Scientist: Let's start with the surface the nanobody covers. The target is a YafQ family toxin from Levilactobacillus, the toxin half of a toxin-antitoxin pair. The covered face is mostly helix, with strand and loop residues beside it, and it mixes greasy side chains with many lysines. These are the two chains, each numbered sequentially.

Target: MTKIKIRQTRTFKRELKTLGKQHYPVSLIADCIQAIVTKDNAKKARIHDHALQGQWQGFREFHPARLQKHHGHYDGWIVIYQIDQSILTLTLVTTGSHDVLRIKKKSSF

Starting nanobody: QVQLVESGGGLVQVGGSLRLSCVVSGSIEDIFLIGWYRQAPGKRREMVADIFSGGIIYYAGSVKGRFTISRDNAKKTSYLQMNNVKPEDTGVYYCRLLDDSFYWGQGTQVTVSS

The two are predicted to dock like this:
């Protein structure tokens, strides 16, 4: 198996802590990462893992709550990440609701 | 290569307590997460508890309030304290780690008897 280093931005660490305090099911992120790095296409489709466009060109997003049967309460929760295959690194960039991430997408990352 | 060694499994009576340990061959301070999974006979492996690099902890609903995950960075060890155990807690408990890959231990058996 090709190893890929999991990294996270300072912003992501802060946001994850906030979501954890709000009782989001943050452990689902690990299952999503597993699906992405093992190329589990069924789970990748289920979490709607896809490339972003426009200002977020080169970044990807997924919806962790879609691994659960009843995901409506957290369905707006996304994770934005980037893979750099030249250094075999997956970077977790930012996370939260679409509204918060839409506002932050103009920030430098 | 990162190695994970679980210990502390065994027989425990309903309502009793047991403490599992997972010793990691490398530092756990900067790891994205370390956690515990379990698998009962005939069932899929399920998450029990995760502890993230920032100290955030998440528990499965079935164990919340009864189990406590912790880590000791100096000893490179994660602990799962199991209190008020139930027959449903019977299974093989696996330590897992997510860093530059997924690493799993070989598992430790926990059997809850009446």
């Amino acid at each position: 198996m090709t190893k890929i280093k999991i990294r996270q931005t300072r912003t992501f660490k802060r946001e994850l802590k906030t979501l954890g305090k709000q009782h989001y099911p943050v452990s689902l992120i690990a299952d999503c990462i597993q699906a992405i790095v093992t190329k589990d296409n069924a789970k990748k489709a289920r979490i709607h893992d896809h490339a972003l466009q426009g200002q977020w060109q080169g970044f990807r997003e997924f919806h962790p709550a879609r691994l659960q049967k009843h995901h409506g309460h957290y369905d707006g929760w996304i994770v934005i990440y980037q893979i750099d295959q030249s250094i075999l690194t997956l970077t977790l960039v930012t996370t939260g609701s679409h509204d918060v991430l839409r506002i932050k997408k103009k920030s430098s990352f | 290569q990162v190695q994970l060694v679980e210990s502390g499994g065994g027989l425990v009576q309903v309502g009793g307590s047991l403490r599992l340990s997972c010793v990691v061959s490398g530092s756990i301070e900067d790891i994205f997460l370390i956690g515990w999974y379990r698998q009962a006979p005939g069932k899929r492996r399920e998450m029990v508890a995760d502890i993230f690099s920032g100290g955030i902890i998440y528990y499965a609903g079935s164990v919340k309030g009864r189990f406590t995950i912790s880590r000791d960075n100096a000893k490179k060890t994660s602990y799962l304290q199991m209190n008020n155990v139930k027959p449903e807690d019977t299974g093989v408990y696996y330590c897992r780690l997510l860093d530059d890959s997924f690493y799993w231990g070989q598992g430790t058996q926990v059997t809850v008897s009446s």

Colleague: In the starting model, the binder's F32 in CDR1 packs on the target's I6, Q8, I29, I33 and L92. In CDR2, F52 sits on L16 and V26, while Y58 covers Y24 through S27. In CDR3, R96 pairs with D31, L98 and F102 meet greasy helix residues, and D99 and D100 lie near K5. Structures and effects on binding alike are computed, from how a prediction model judges the interface, and not measured.

Scientist: Take the mutant with F to L at position 32 in CDR1 and F to A at position 52 in CDR2.

Colleague: It is predicted to be strongly deleterious, so the start remains the running best. F32 covers I6, Q8, I29, I33 and L92, and F52 covers L16 and V26. The model finds no reliable placement for the mutant, so there are no new contacts to read. Both mutations remove an aromatic ring from a greasy area, which probably hurts, but their shares can't be separated.

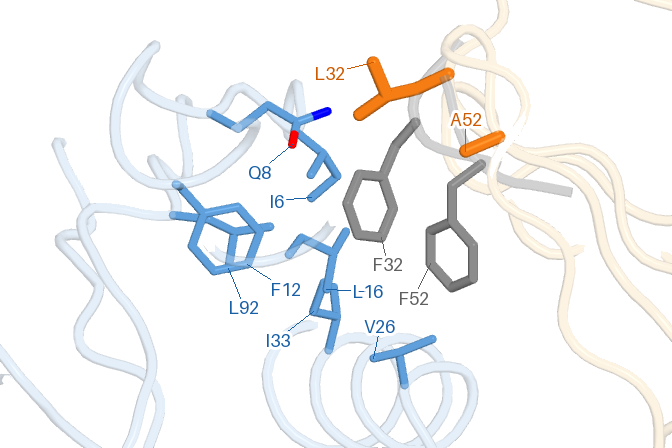
Mutant F32L, F52A laid onto the earlier design's pose, near target residues I6, Q8, L16, V26 and L92; old side chains are gray, new ones orange and the target's residues blue. Only one of the repeated predictions is pictured each time, with dashes for its possible hydrogen bonds; the text counts only contacts that most of the models share.

Scientist: Now CDR3: L to V at position 98 and D to Y at position 100.

Colleague: That pair is predicted to be neutral, and the running best stays. V98 keeps L98's packing on the target's A30 but loses I6 and I33. Y100 gives up D100's backbone H-bond with I4, yet packs on K3 as well as K5, and R96 gains an H-bond to Q34. The gains may simply offset the losses.

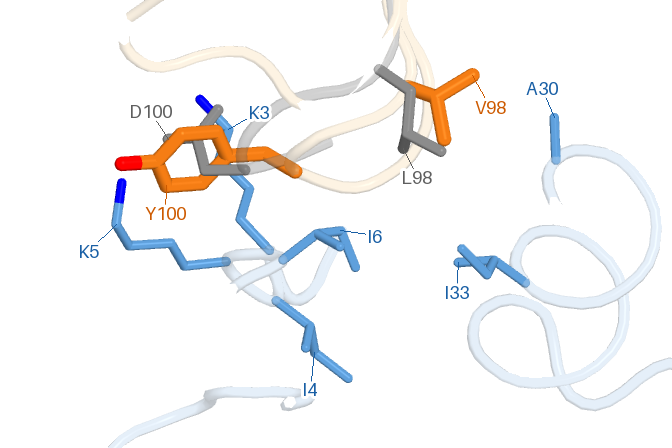
Mutations L98V and D100Y beside target residues K3, I4, K5, I6, A30 and I33.

Scientist: What about S to D at position 53 in CDR2 with D to S at position 100?

Colleague: Binding is predicted to be about unchanged, so nothing is carried forward. S53's H-bond to the target's Q8 gives way to a salt bridge between D53 and K13. S100 only grazes K3 and I4, losing D100's backbone H-bond and its packing on K5. F32 also loses I33, and L98 loses I6. The new charge pair plausibly compensates for those losses.

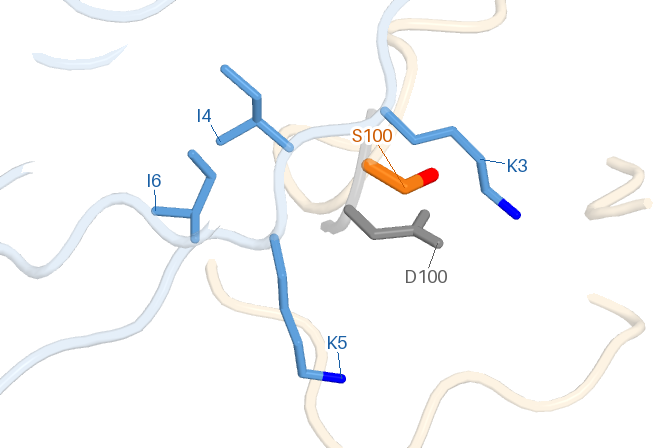
Mutation D100S beside target residues K3, I4, K5 and I6.

Scientist: Next, F to K at position 52 and Y to F at position 103 in CDR3.

Colleague: This mutant is predicted to weaken binding severely, and the running best stands. F52 packs on the target's L16 and V26, and Y103 H-bonds to K3; the model can't place the mutant with any confidence. A charged lysine suits a greasy spot poorly, and F103 lacks the hydroxyl for that H-bond. Either could contribute.

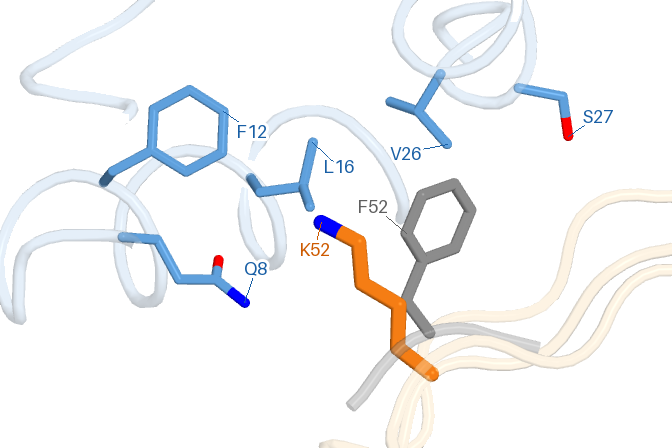
Mutation F52K laid onto the earlier design's pose, near target residues Q8, L16, V26 and S27.

Scientist: And a triple: F to L at position 32, F to Y at position 52, Y to L at position 103?

Colleague: Strongly deleterious, by prediction; the running best is kept. Again the modelled placement is too uncertain to show what replaces the old contacts. Y52 keeps a ring but adds a polar hydroxyl near the target's L16 and V26, L32 loses its ring, and L103 can't H-bond to K3. The three effects remain tangled together.

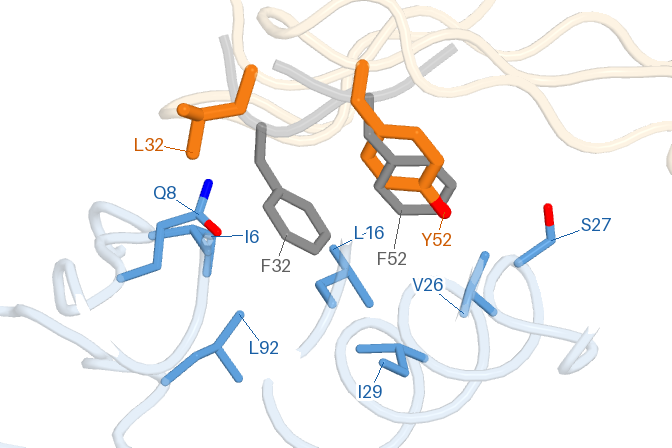
Mutations F32L and F52Y laid onto the earlier design's pose, near target residues I6, Q8, L16, V26 and L92.

Scientist: Try D to N at position 30 in CDR1, I to V at position 56 in CDR2, and D to T at position 100.

Colleague: This one is predicted to be beneficial, and it becomes the running best, carrying N30, V56 and T100. D30 had no steady contact, while N30 lightly touches the target's I6. V56 keeps K17 and adds L16. T100 keeps the backbone H-bond with I4 and packs on K3, I4 and K5. Some contacts from L98, S101 and Y103 disappear. Removing two acids costs no salt bridge here, but the contacts don't show which mutation helps.

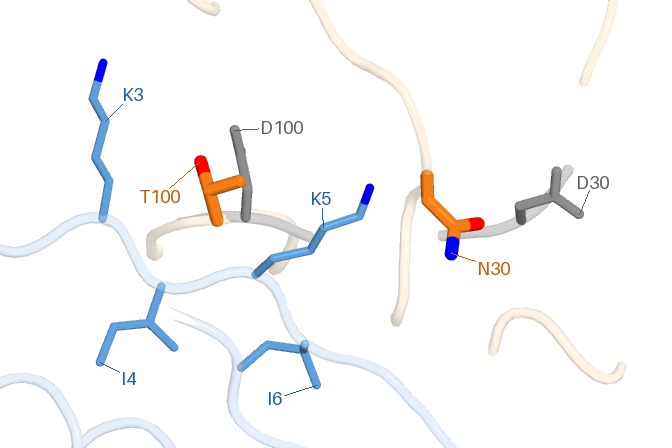
Mutations D30N and D100T beside target residues K3, I4, K5 and I6.

Scientist: On that background, F to M at position 32 and V to T at position 56?

Colleague: Predicted to be neutral, so the running best doesn't change. M32 still packs on the target's Q8 and L92 but leaves I6 and I33. T56 has only light contact around L16 and K17, and S53 loses its H-bond to Q8. T100's backbone gains an H-bond with I6. Methionine is still large and greasy, which may be why the change is tolerated.

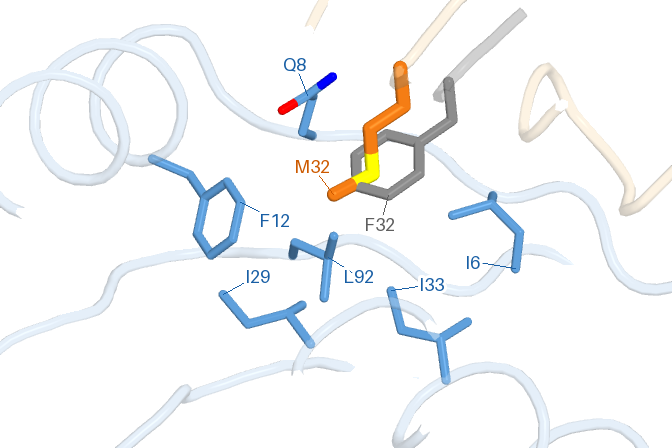
Mutation F32M beside target residues I6, Q8, I29, I33 and L92.

Scientist: Then F to S at position 52 and F to S at position 102 in CDR3.

Colleague: Binding is predicted to weaken greatly, and the mutant is dropped. F52 packs on the target's L16 and V26, F102 on A30, I33, Q34 and V37. No dependable placement emerges with serine at both positions. Serine is small and polar, so it probably fills neither greasy area, though the pair doesn't say which loss matters more.

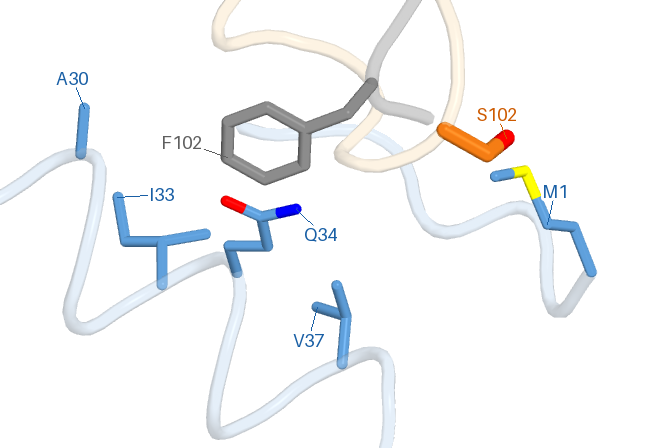
Mutation F102S laid onto the earlier design's pose, near target residues A30, I33, Q34 and V37.

Scientist: How about L to D at position 98, T to V at position 100 and F to Y at position 102?

Colleague: It is predicted to be highly deleterious; the running best holds. L98 sits on the target's I6 and I33, T100 touches K3, I4 and K5, and F102 covers the helix from A30 to V37. The mutant's own contacts can't be read with confidence. An acid against I6 and I33 is a likely problem, but the other two mutations aren't cleared.

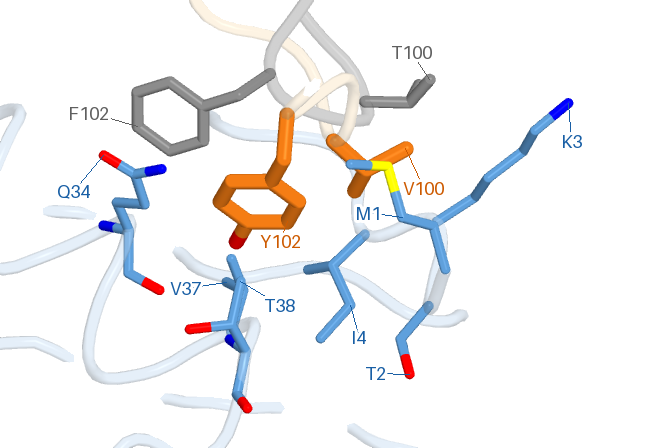
Mutations T100V and F102Y laid onto the earlier design's pose, near target residues K3, I4, Q34, V37 and T38.

Scientist: F to G at position 52 with S to T at position 101 in CDR3?

Colleague: Much weaker binding is predicted, so neither mutation is kept. G52 has no side chain to pack on the target's L16 and V26, which is the likelier fault. S101's side chain H-bonds to the backbone of T2, and threonine could in principle do the same. The model gives no firm placement to check that.

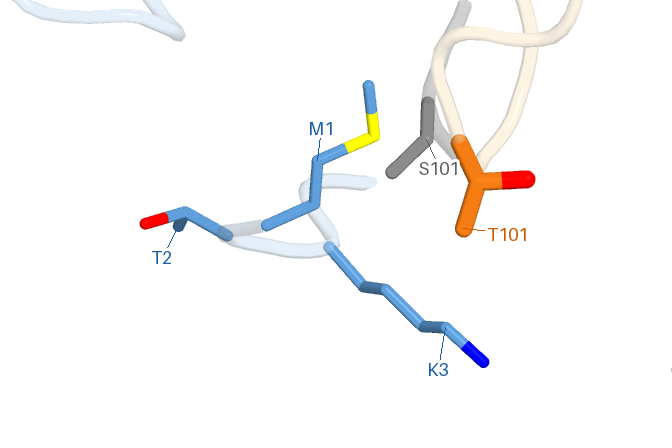
Mutation S101T laid onto the earlier design's pose, near target residues M1, T2 and K3.

Scientist: Y to N at position 58 in CDR2, and S to Y at position 101.

Colleague: The prediction is strongly deleterious, and the running best survives. Y58 packs on the target's Y24, P25, V26 and S27; N58 loses P25 and only brushes the others. Y101 gains packing on K3 and K5 but loses the H-bond to T2's backbone. T100's backbone H-bond with I4 also goes. Asparagine's small, polar side chain probably covers too little, though Y101 may share the blame.

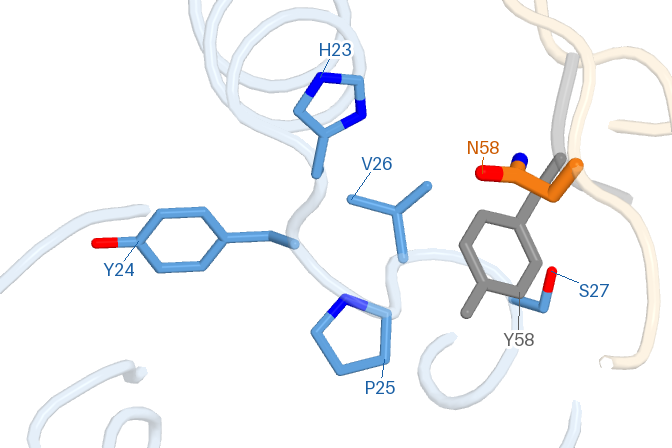
Mutation Y58N beside target residues H23, Y24, P25, V26 and S27.

Scientist: Now L to N at position 33 in CDR1 with F to V at position 102.

Colleague: This mutant is predicted to strengthen binding by a large margin, and it is the new running best, adding N33 and V102. N33 keeps L33's packing on the target's A30. V102 leaves A30, I33 and V37, holding Q34 and gaining T38. L98 shifts from I6 and I33 to A30 and Q34, and F52 adds A30. A smaller side chain at 102 may let its neighbours settle better, but N33 comes with it, so the credit is shared.

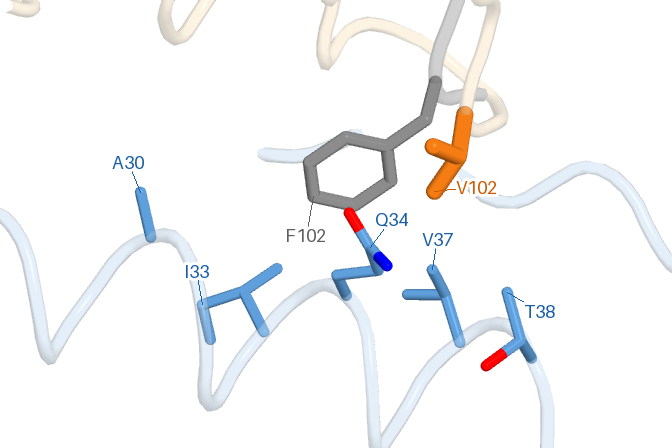
Mutation F102V beside target residues A30, I33, Q34, V37 and T38.

Scientist: Next, S to E at position 53, R to Y at position 96 in CDR3, and Y to D at position 103.

Colleague: Predicted to be severely deleterious; the running best remains. E53 keeps the H-bond to the target's Q8 and adds a salt bridge with K13. Y96, however, loses R96's salt bridge with D31 and H-bond to Q34, and D103 loses a faint touch on K3. Losing the positive charge opposite D31 is the most plausible cause, though it isn't isolated.

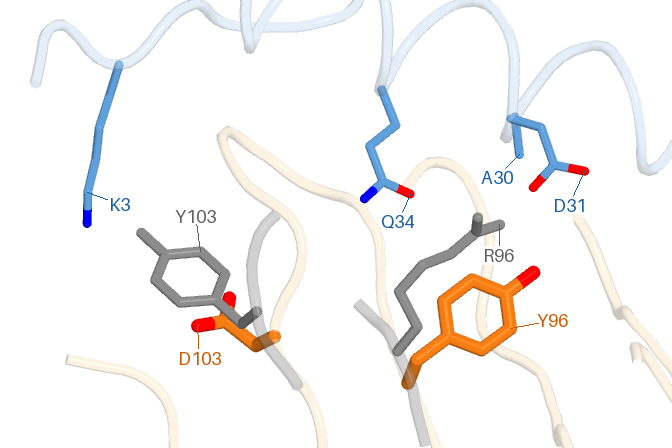
Mutations R96Y and Y103D beside target residues K3, A30, D31 and Q34.

Scientist: V to D at position 56 and V to Y at position 102?

Colleague: A large loss of binding is predicted, and the mutant is set aside. D56 gains a salt bridge with the target's K17 but loses L16. Y102 still packs on Q34 and T38. Elsewhere, Y58 drops Y24 and P25. The bulk of Y102 may disturb its surroundings, but the contacts don't fully explain so large a drop.

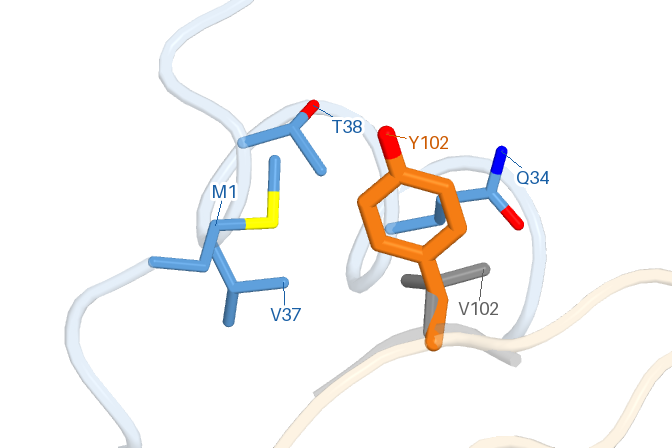
Mutation V102Y beside target residues Q34, V37 and T38.

Scientist: What of Y to F at position 58, L to Q at position 98 and D to T at position 99 in CDR3?

Colleague: Strongly deleterious again by prediction, with no change to the running best. Y58 covers the target's Y24 to S27, L98 packs on A30 and Q34, and D99 only skims I4 and I6. The mutant has no trustworthy placement. Polar Q98 may suit A30 less well than leucine, but the contacts can't assign the loss among the three.

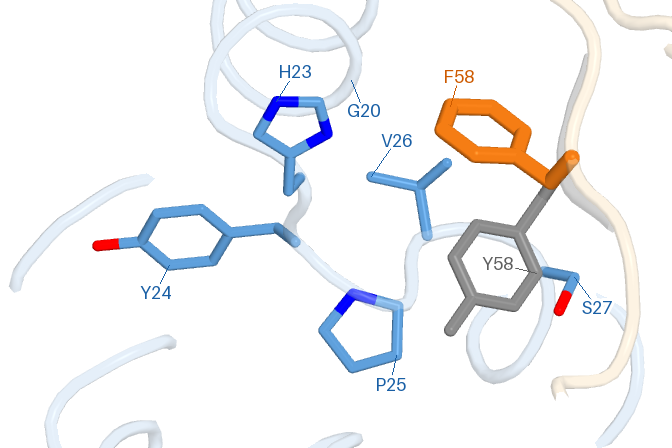
Mutation Y58F beside target residues Y24, P25, V26 and S27.

Scientist: F to Y at position 32, V to I at position 56 and Y to I at position 58.

Colleague: It is predicted to weaken binding badly, so the running best stays put. Y32 keeps the target's I6, Q8 and L92 and even adds I33; I56 keeps L16 and K17. I58 holds only V26, losing Y24, P25 and S27. The missing aromatic ring at 58 is the clearest suspect, since the other two positions keep their contacts.

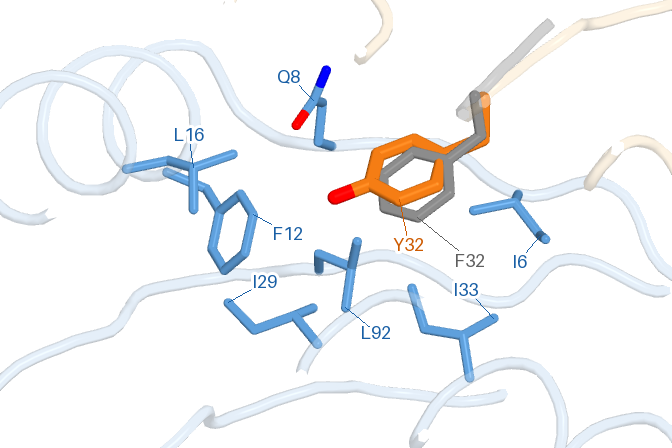
Mutation F32Y beside target residues I6, Q8, I29, I33 and L92.

Scientist: I to M at position 31 in CDR1, with G to T at position 54 in CDR2?

Colleague: That is predicted to be beneficial, and M31 and T54 join the running best. Neither I31 nor M31 steadily touches the target. G54 has no steady contact either, but T54 packs on K13, and E29 now packs on K5. D50 loses its H-bond to S27, and Y58 loses V26. T54's added side chain offers a plausible reason, while M31's part is unclear.

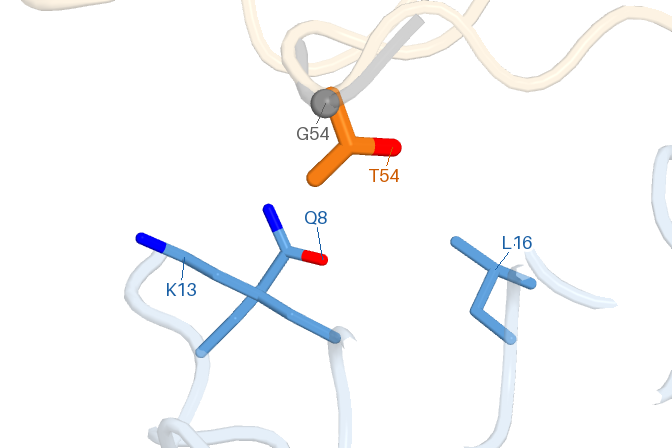
Mutation G54T beside target residues Q8, K13 and L16.

Scientist: And T to N at position 100 with V to G at position 102?

Colleague: Strongly weakened binding is predicted, and the running best is unchanged. N100 keeps the packing on the target's K3 and the backbone H-bond with I4. G102 barely reaches Q34 and loses T38. With no side chain, glycine leaves that spot nearly empty, which probably matters more than N100.

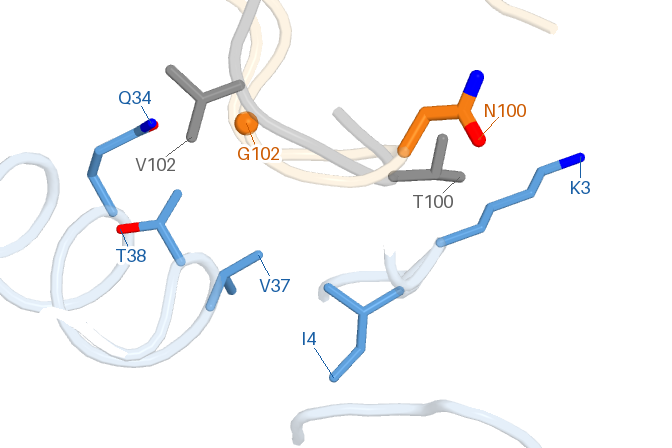
Mutations T100N and V102G beside target residues K3, I4, Q34, V37 and T38.

Scientist: Where does that leave the overall best?

Colleague: It is the mutant that brought in M31 and T54, on top of N30, N33, V56, T100 and V102. It is predicted to bind far better than the start, with a confidently modelled interface.

Final nanobody: QVQLVESGGGLVQVGGSLRLSCVVSGSIENMFNIGWYRQAPGKRREMVADIFSTGVIYYAGSVKGRFTISRDNAKKTSYLQMNNVKPEDTGVYYCRLLDTSVYWGQGTQVTVSS

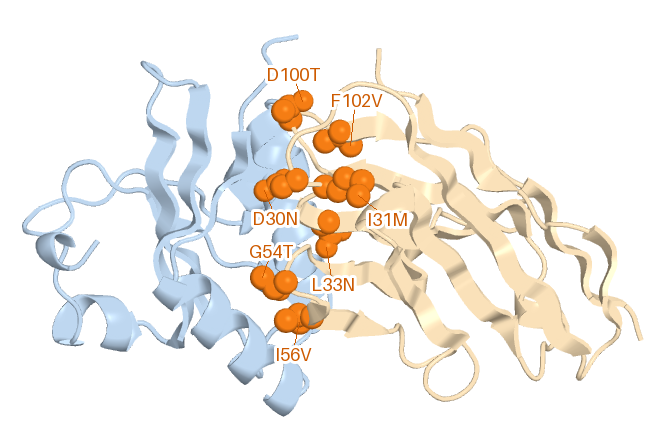
The whole final complex, target pale blue and binder pale orange, with the side chains that differ from the start as orange spheres.

Scientist: So what does this target want from a binder?

Colleague: The predictions favor a large aromatic at 52, over the target's L16 and V26. Phenylalanine stays there throughout, and every mutant with A, K, Y, S or G fares far worse, though always alongside another mutation. At 58, they favor tyrosine over Y24, P25 and S27; mutants with N, F or I all lose heavily, again in combination. Position 32 wants a big greasy side chain near I6, Q8 and L92, and methionine is tolerated.

In CDR3, keep R96 opposite D31, on the evidence of one combined mutant. Keep 98 greasy: valine passes, while mutants with D or Q fail. Position 102 seems to want a mid-sized greasy side chain by Q34 and T38, as valine appears in the large gain and S, G and Y only in losses. T100 fits beside K3 and I4, though Y and S there were neutral in the starting design.

Around the lysines, T54 near K13 and V56 near L16 and K17 are favored. An added acid is no sure gain: D53 is neutral, while E53 and D56 form salt bridges in mutants that still fare far worse. Above all, avoid trading the greasy core of the interface for small or charged side chains. Most of these mutations came in groups, so testing them singly would sharpen each lesson.